# Fitting a minibinder to a short chain dehydrogenase

The surface this binder covers, on a short chain dehydrogenase from Bacillales, is a beta strand with helices on either side. The strand offers backbone hydrogen bonds, the helices offer leucines and isoleucines, and lysines lie nearby.

The target sequence, which may be a single domain of the enzyme: MNKLKGKIALVTGASRGIGRSIALHLAQAGALVVVHYSKRKEEAESVVDQIKQDGGSAFAISADLSTFNDINNALLIIS

The starting design, a minibinder of 68 residues: QRLNPEDRSAVVIPGDPDLSPAERRQEQREIIRVVHSIARDLGFVARARRFLDRVRFLVVRRRAAAQQ

Folding the sequences together gives this model.
């Protein structure tokens, strides 16, 4: 139920489709969900609203996919 | 519902960098249980590997900028 309490989960492409479903489930597991989108702001805000209605925590962030690749690569290089 | 590169998602979860090996294994088990629950709800029960091809779960460990 709260298996991810205290965790942060960044979900890329989370405004619709499989990314949205994952964001909702991660929030139900107790994570603070960062809903990433590139173009569909309204859909991303709807995901955040749904998470909050379900008792979870989330916020949306707009970012270029290449920017997230850079961040992701830096995190993955950590050895 | 797949095959579109924009329909892929990545999940990046910062892991606790100071966990013991046993605690790290427990952290991974809990994340895997959440992954399985999601896959089940989306109908991927027998095909969890195909689910993970659509969604990459990355647990990343934070590090100090330098250790010296």
């Amino acid at each position: 139920m709260n298996k991810l309490k205290g965790k942060i989960a960044l979900v890329t492409g989370a405004s619709r489709g499989i990314g949205r479903s994952i964001a909702l489930h991660l929030a139900q597991a107790g994570a603070l969900v960062v809903v990433h989108y590139s173009k569909r702001k309204e859909e991303a805000e709807s995901v955040v609203d749904q998470i909050k209605q379900d008792g979870g925590s989330a916020f949306a962030i707009s970012a270029d996919l290449s920017t997230f690749n850079d961040i992701n690569n830096a995190l993955l290089i950590i050895s | 519902q797949r095959l579109n590169p924009e329909d892929r998602s990545a999940v990046v979860i910062p892991g606790d960098p100071d966990l013991s090996p046993a605690e790290r294994r427990q952290e991974q088990r809990e994340i895997i249980r959440v992954v399985h629950s999601i896959a089940r709800d989306l109908g991927f029960v027998a095909r969890a590997r195909r689910f993970l091809d659509r969604v990459r779960f990355l647990v990343v460990r934070r590090r100090a900028a330098a250790q010296q």

Every structure and outcome here is a computational prediction, and none comes from an assay.

At the start, the binder's first strand pairs with the target's backbone at L10 and T12. Its first helix runs past target K3, K7, H25 and L26, and its other strands reach target I18, I22 and L75. Each variant is made from the running best and compared with it.

## The paired strand and the side chains around it

What happens when V55I lengthens a side chain in the binder's third strand?

Result: The variant is a poorer predicted binder than the starting design. Isoleucine rests against target I18 and I22 just as valine does, but neighboring binder R54 loses contact with target I18. The extra carbon finds no new partner and may disturb the local fit.

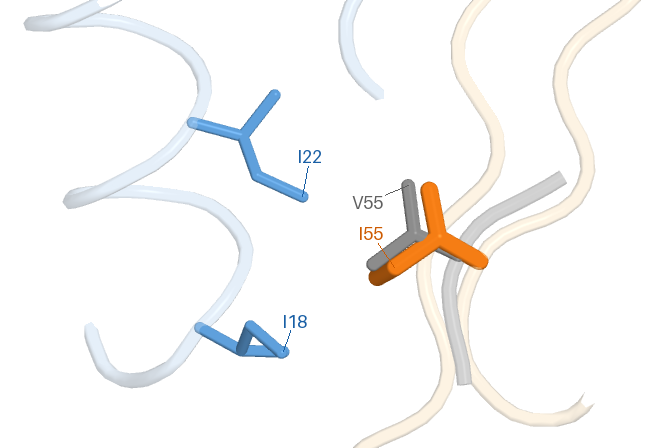
V55I beside target I18 and I22, with the old side chain in gray, the new one in orange and target residues in blue. The close-ups each come from a single predicted structure, whose polar contacts are dashed; only those that persist from model to model count as bonds in the text.

How does E27D, a shorter acid in the binder's first helix, fare?

Result: It comes out behind in the prediction. Glutamate both lies against target K7 and forms a salt bridge with it, while aspartate keeps only the salt bridge. Lysine has a hydrocarbon stem beneath its charge, and contact along that stem probably adds to the pairing.

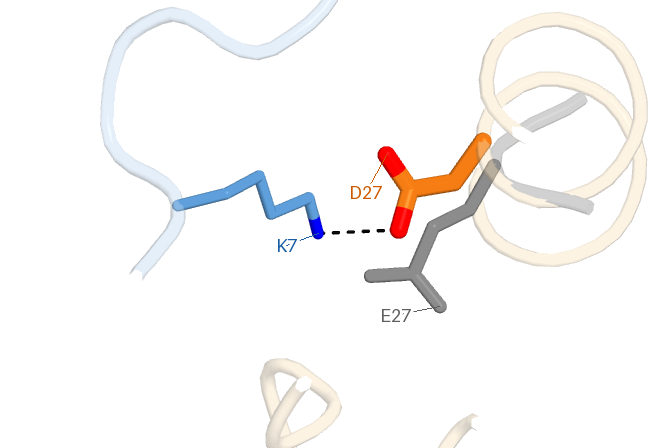
E27D next to target K7.

What does A10N do in the binder's first strand?

Result: By the model, this variant is far less likely to bind. The original alanine hydrogen bonds through its backbone to target T12. With asparagine the binder has no reliable placement, so its new contacts are unknown. A larger side chain may interfere with the close approach of the strands.

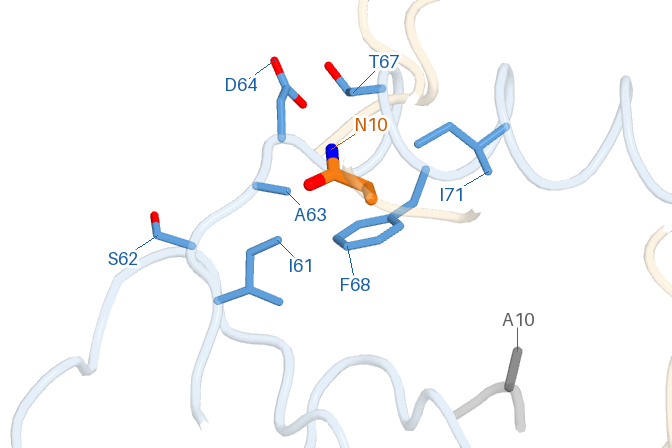
A10N overlaid on the earlier design's pose, near target residues including D64, T67, F68 and I71.

What about A10T together with V34D in the binder's first helix?

Result: The pair is expected to make a much weaker binder, and its position on the target is uncertain. Threonine adds a branch beside the hydrogen bonds to target T12, while aspartate puts a charge where valine meets target K3, L4 and A29. Either mutation could be responsible.

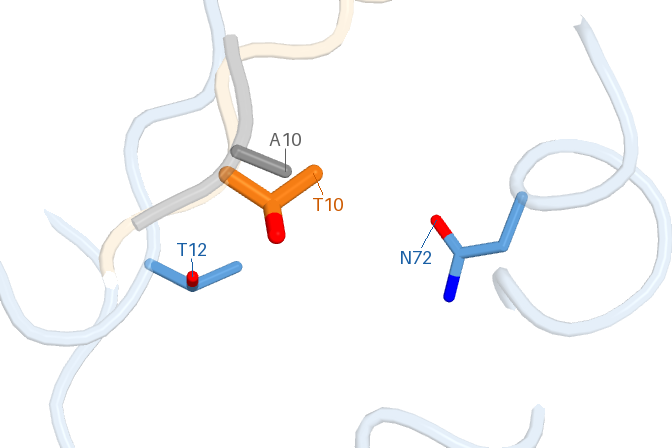
A10T with target T12 and N72.

How does the binder respond to a pair of arginines, H36R and V60R?

Result: It falls far behind in the prediction, with no dependable pose. Binder H36, in the first helix, has no lasting target contact, whereas V60, in the third strand, touches target L75. Placing a charge against that leucine is a plausible cause, but the mutations are not tested separately.

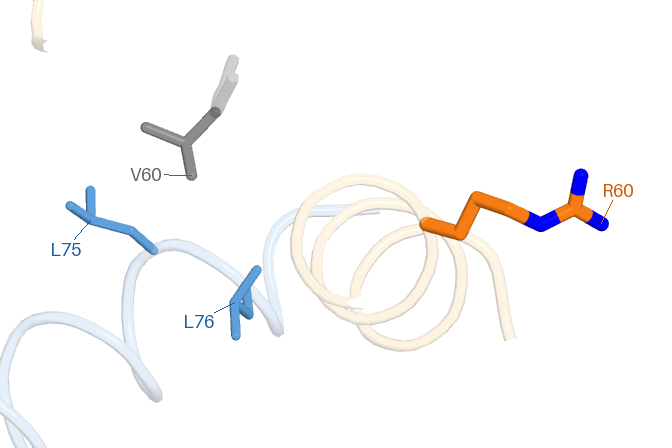
V60R superimposed on the earlier design's pose, beside target L75 and L76.

Does I13L, which moves a side-chain branch in the binder's first strand, matter?

Result: Yes, the variant is expected to be a weaker binder. Isoleucine touches target K7 and A9, but leucine reaches only A9. Binder E27 also loses its packing against target K7, as does binder V34 against target K3. Shape appears to count here even when size is unchanged.

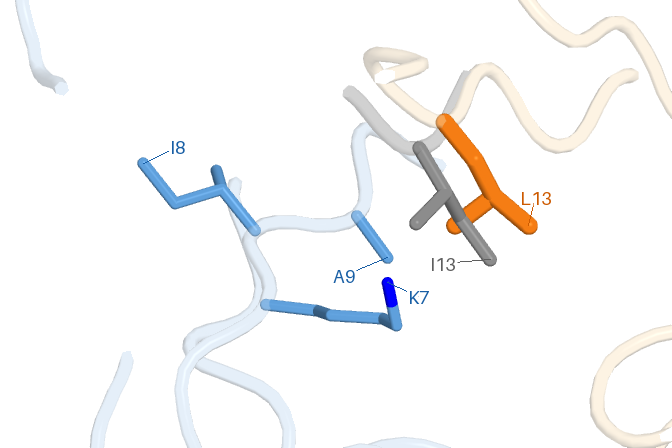
I13L alongside target K7, I8 and A9.

What follows from combining A10F with V60R?

Result: This is a far poorer predicted binder, and it cannot be placed with confidence. A bulky ring replaces the alanine paired with target T12, and a charge replaces the valine against target L75. Both positions have changed in other unfavorable variants, so neither can take the blame alone.

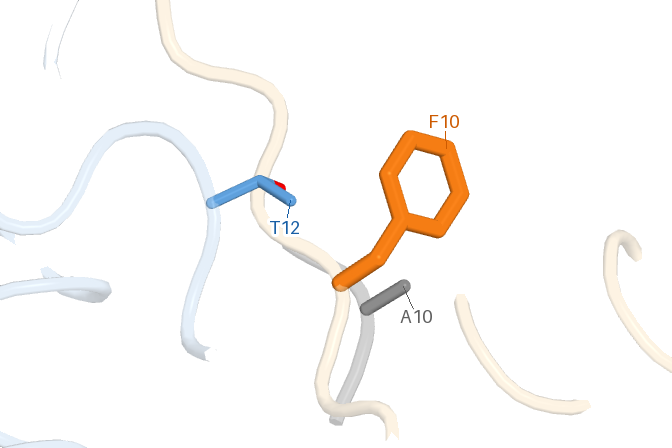
A10F beside target T12.

## Along the binder's helices

What is the effect of D41P in the binder's first helix, with R54Y in its third strand?

Result: The model makes binding much less likely and settles on no clear pose. In the running best, binder D41 touches and hydrogen bonds to target H25, and binder R54 leans on target I18. Proline cannot make that hydrogen bond and tends to break helices, though the tyrosine may also contribute.

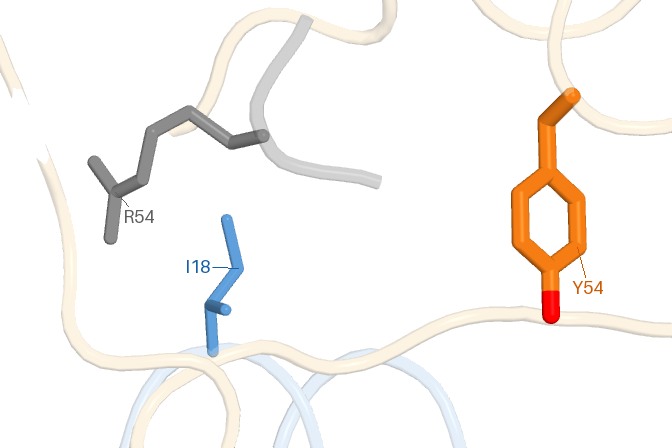
R54Y overlaid on the earlier design's pose, near target I18.

What if E27Q turns the binder's glutamate into a neutral amide?

Result: A weaker binder is expected. Glutamine only grazes target K7, and the salt bridge from this position is gone. Binder D16 forms its own bridge to that lysine, apparently without making up the loss. Taken with E27D, this suggests that both length and charge matter.

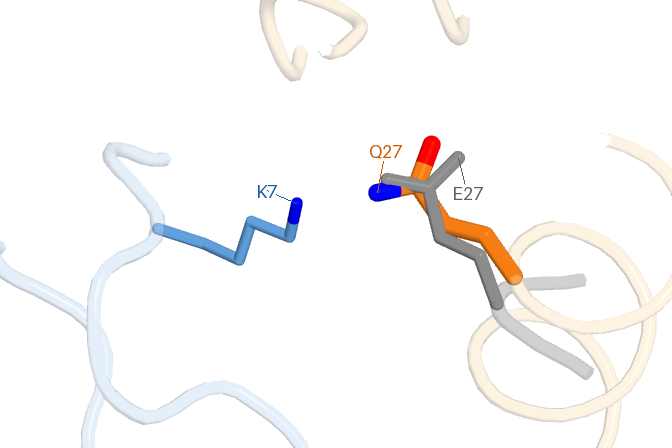
E27Q next to target K7.

How does R63F, in the binder's second helix, compare?

Result: It comes out about level in the prediction and is not kept. Arginine has no stable target contact, while phenylalanine settles against target I8, L10 and V34. The binder shifts, gaining backbone hydrogen bonds from its S9 and V11 to target I78 and L76, respectively. Meanwhile, binder P14, E27 and D41 lose their packing against target I8, K7 and H25. The gains and losses seem to cancel.

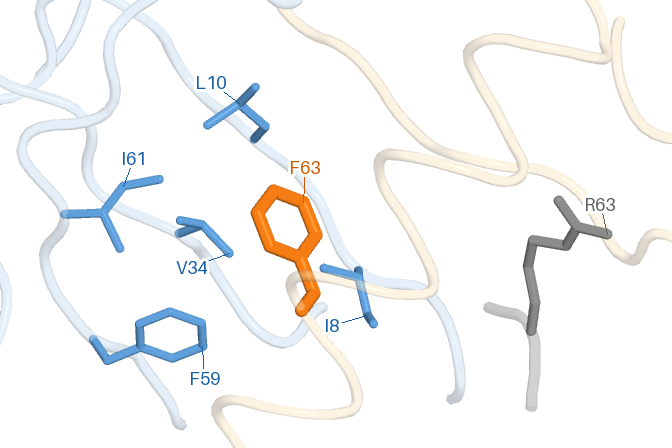
R63F near target I8, L10 and V34, with the old binder overlaid on the new pose.

What does an aromatic ring do in the binder's first helix, as D41F?

Result: The variant is a much poorer predicted binder, with no trustworthy placement. Phenylalanine cannot reproduce aspartate's side-chain hydrogen bond to target H25. This position may prefer a polar residue, though there is no reliable structure to confirm that.

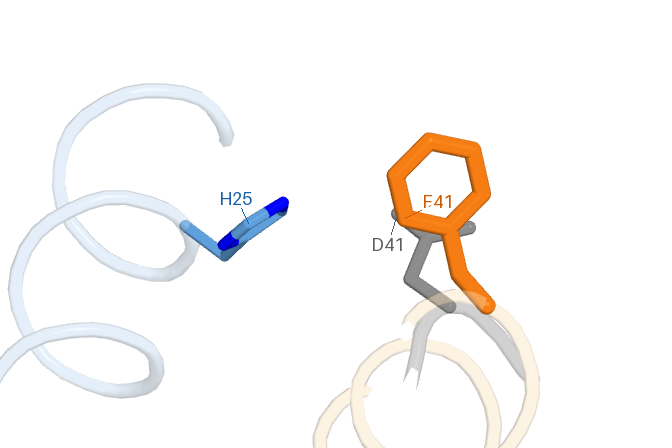
D41F beside target H25.

And what of D41R, combined with N4L in the binder's opening loop?

Result: This variant is expected to be a stronger binder and becomes the running best, carrying both mutations forward. The new leucine brushes target T12, where asparagine had no steady partner, and the arginine only skims target H25, giving up aspartate's hydrogen bond.

The pose also moves. Binder L3 now meets target T67 and I71, and binder A10 nestles against target T12, while binder P14 leaves target I8 and binder F51 and R54 leave target I18. The benefit may come from this new seating, but it cannot be assigned to either mutation alone.

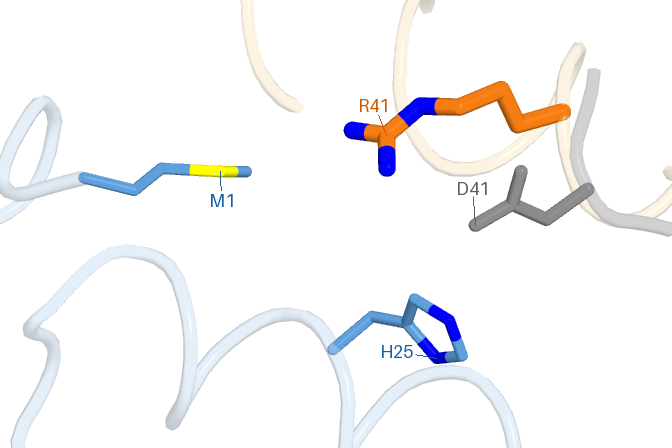
D41R with target M1 and H25.

## The central contacts and the binder's loops

On this new background, how does A10W in the binder's first strand fare?

Result: It comes out far behind in the prediction. Tryptophan preserves the hydrogen bonds and packing with target T12, but the binder shifts. Despite gains that include binder P14 against target I8, binder L3 loses target T67 and I71, and binder L42 loses target I22. Making room for the ring probably costs useful contacts elsewhere.

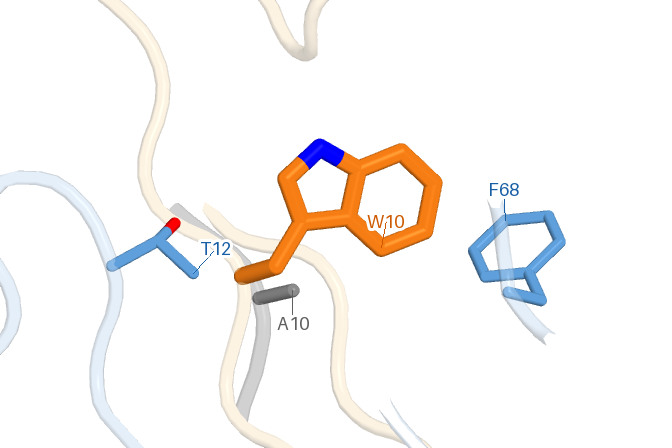
A10W with target T12 and F68.

What happens when L42S puts a small polar residue in the binder's first helix?

Result: Binding is far less likely, by the model. Leucine spans target S21, I22 and H25, whereas serine hardly reaches H25. The pose changes, and binder R62 parts from target I18. This face of the target helix seems to need a substantial hydrophobic partner.

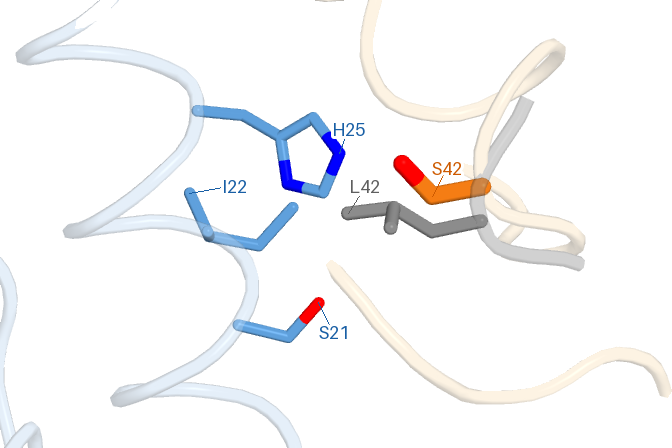
L42S facing target S21, I22 and H25.

What comes of removing a side chain from the binder's opening loop with D7G?

Result: The variant is a better predicted binder, so D7G joins the running best. Aspartate and glycine both make only faint contact with target I18. Elsewhere, binder V11, I31 and R54 gain contacts with target V11, K7 and L75, respectively, while binder F51 leaves target F68 and I71 and binder R62 leaves target I18. Glycine's backbone freedom may help the adjoining strand settle.

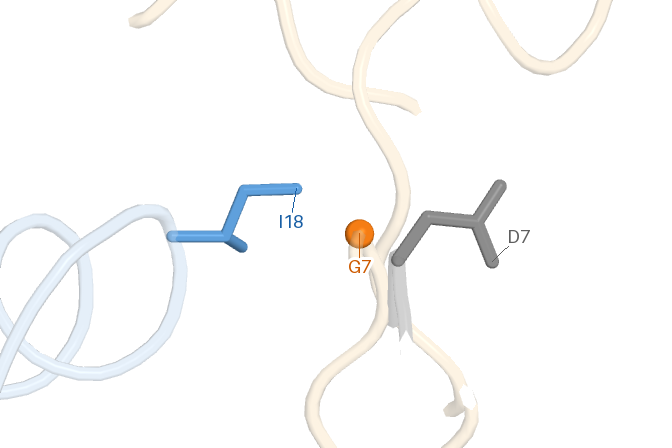
D7G near target I18.

How does L4V, which shortens the leucine introduced in that loop, compare?

Result: It is expected to be a far weaker binder. In the running best, binder L4 sits against target T12, and with valine no convincing pose emerges. Valine's shorter reach, or its branch close to the backbone, may not suit the loop.

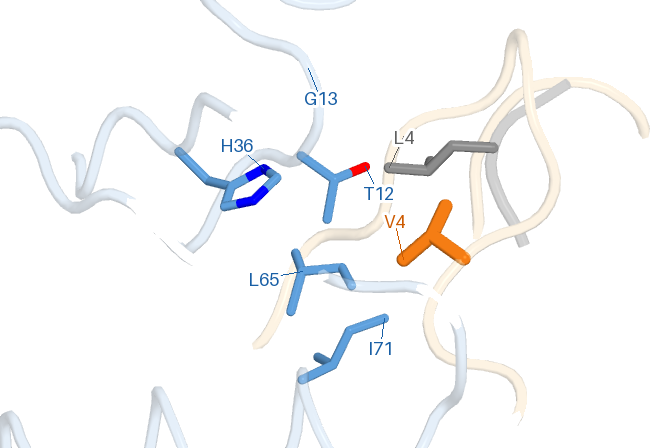
L4V superimposed on the earlier design's pose, near target T12, G13, H36, L65 and I71.

What does a long, flexible side chain do in the binder's first strand, as A10R?

Result: This is a much poorer predicted binder. The backbone hydrogen bonds to target T12 survive, but the residue's packing moves from T12 to target I71. As the pose shifts, binder V11, I31 and F44 lose target V11, K7 and S21, respectively. Every replacement tried here is larger than alanine, which points to limited room.

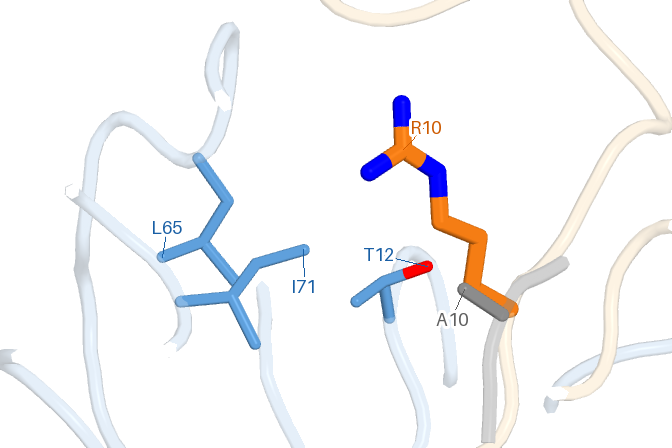
A10R among target T12, L65 and I71.

What is the effect of L52P, in the loop between the binder's second and third strands?

Result: The variant comes out ahead in the prediction and becomes the running best. Neither leucine nor proline holds a contact with the target. Binder R54 loses its contact with target L75, and binder R33 moves near the similarly charged target K3, so the contacts do not explain the gain. Proline might stabilize the turn.

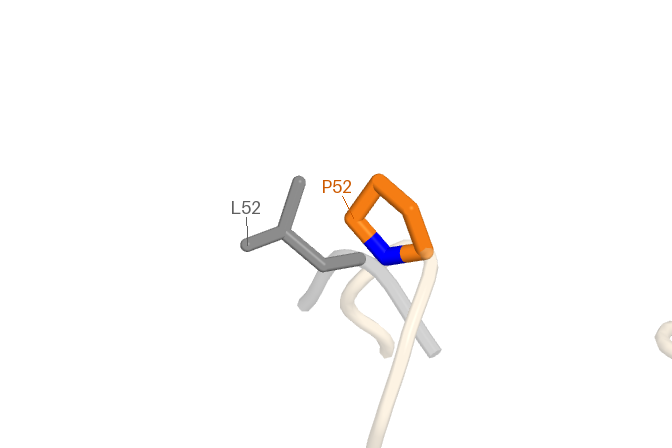
L52P, with no target residue close enough to be drawn.

## The whole interface

The best design overall carries N4L, D7G, D41R and L52P. It is a far better predicted binder than the starting design, and its interface is modelled with confidence.

Its sequence: QRLLPEGRSAVVIPGDPDLSPAERRQEQREIIRVVHSIARRLGFVARARRFPDRVRFLVVRRRAAAQQ

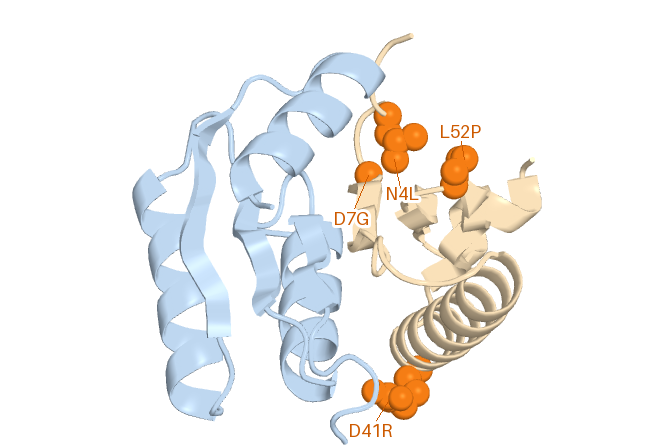
The final complex, with the target in pale blue, the binder in pale orange and side chains that differ from the start as orange spheres.

The predictions favor a binder strand paired with the backbone of target L10 and T12, with a small alanine at binder position 10. Around it they favor fitted hydrophobic side chains: binder I13 against target K7 and A9, and binder L42 across target S21, I22 and H25. Binder V11 and I38 also cover target I22 and L26, although neither is varied. At binder position 27, glutamate supplies both the reach and the charge for target K7.

In the binder's loops, the predictions prefer leucine over valine at position 4, glycine at 7 and proline at 52, although the glycine and proline make little or no target contact. Arginine at binder position 41 is accepted alongside N4L, with its own contribution unknown.

The binder changes to avoid, by the model, are enlarging A10, shortening or neutralizing E27, putting phenylalanine at 41 and reducing L42 to serine. Even the conservative I13L and V55I lower predicted binding, so hydrophobic side chains on this surface appear to need the matching shape as well as the matching chemistry.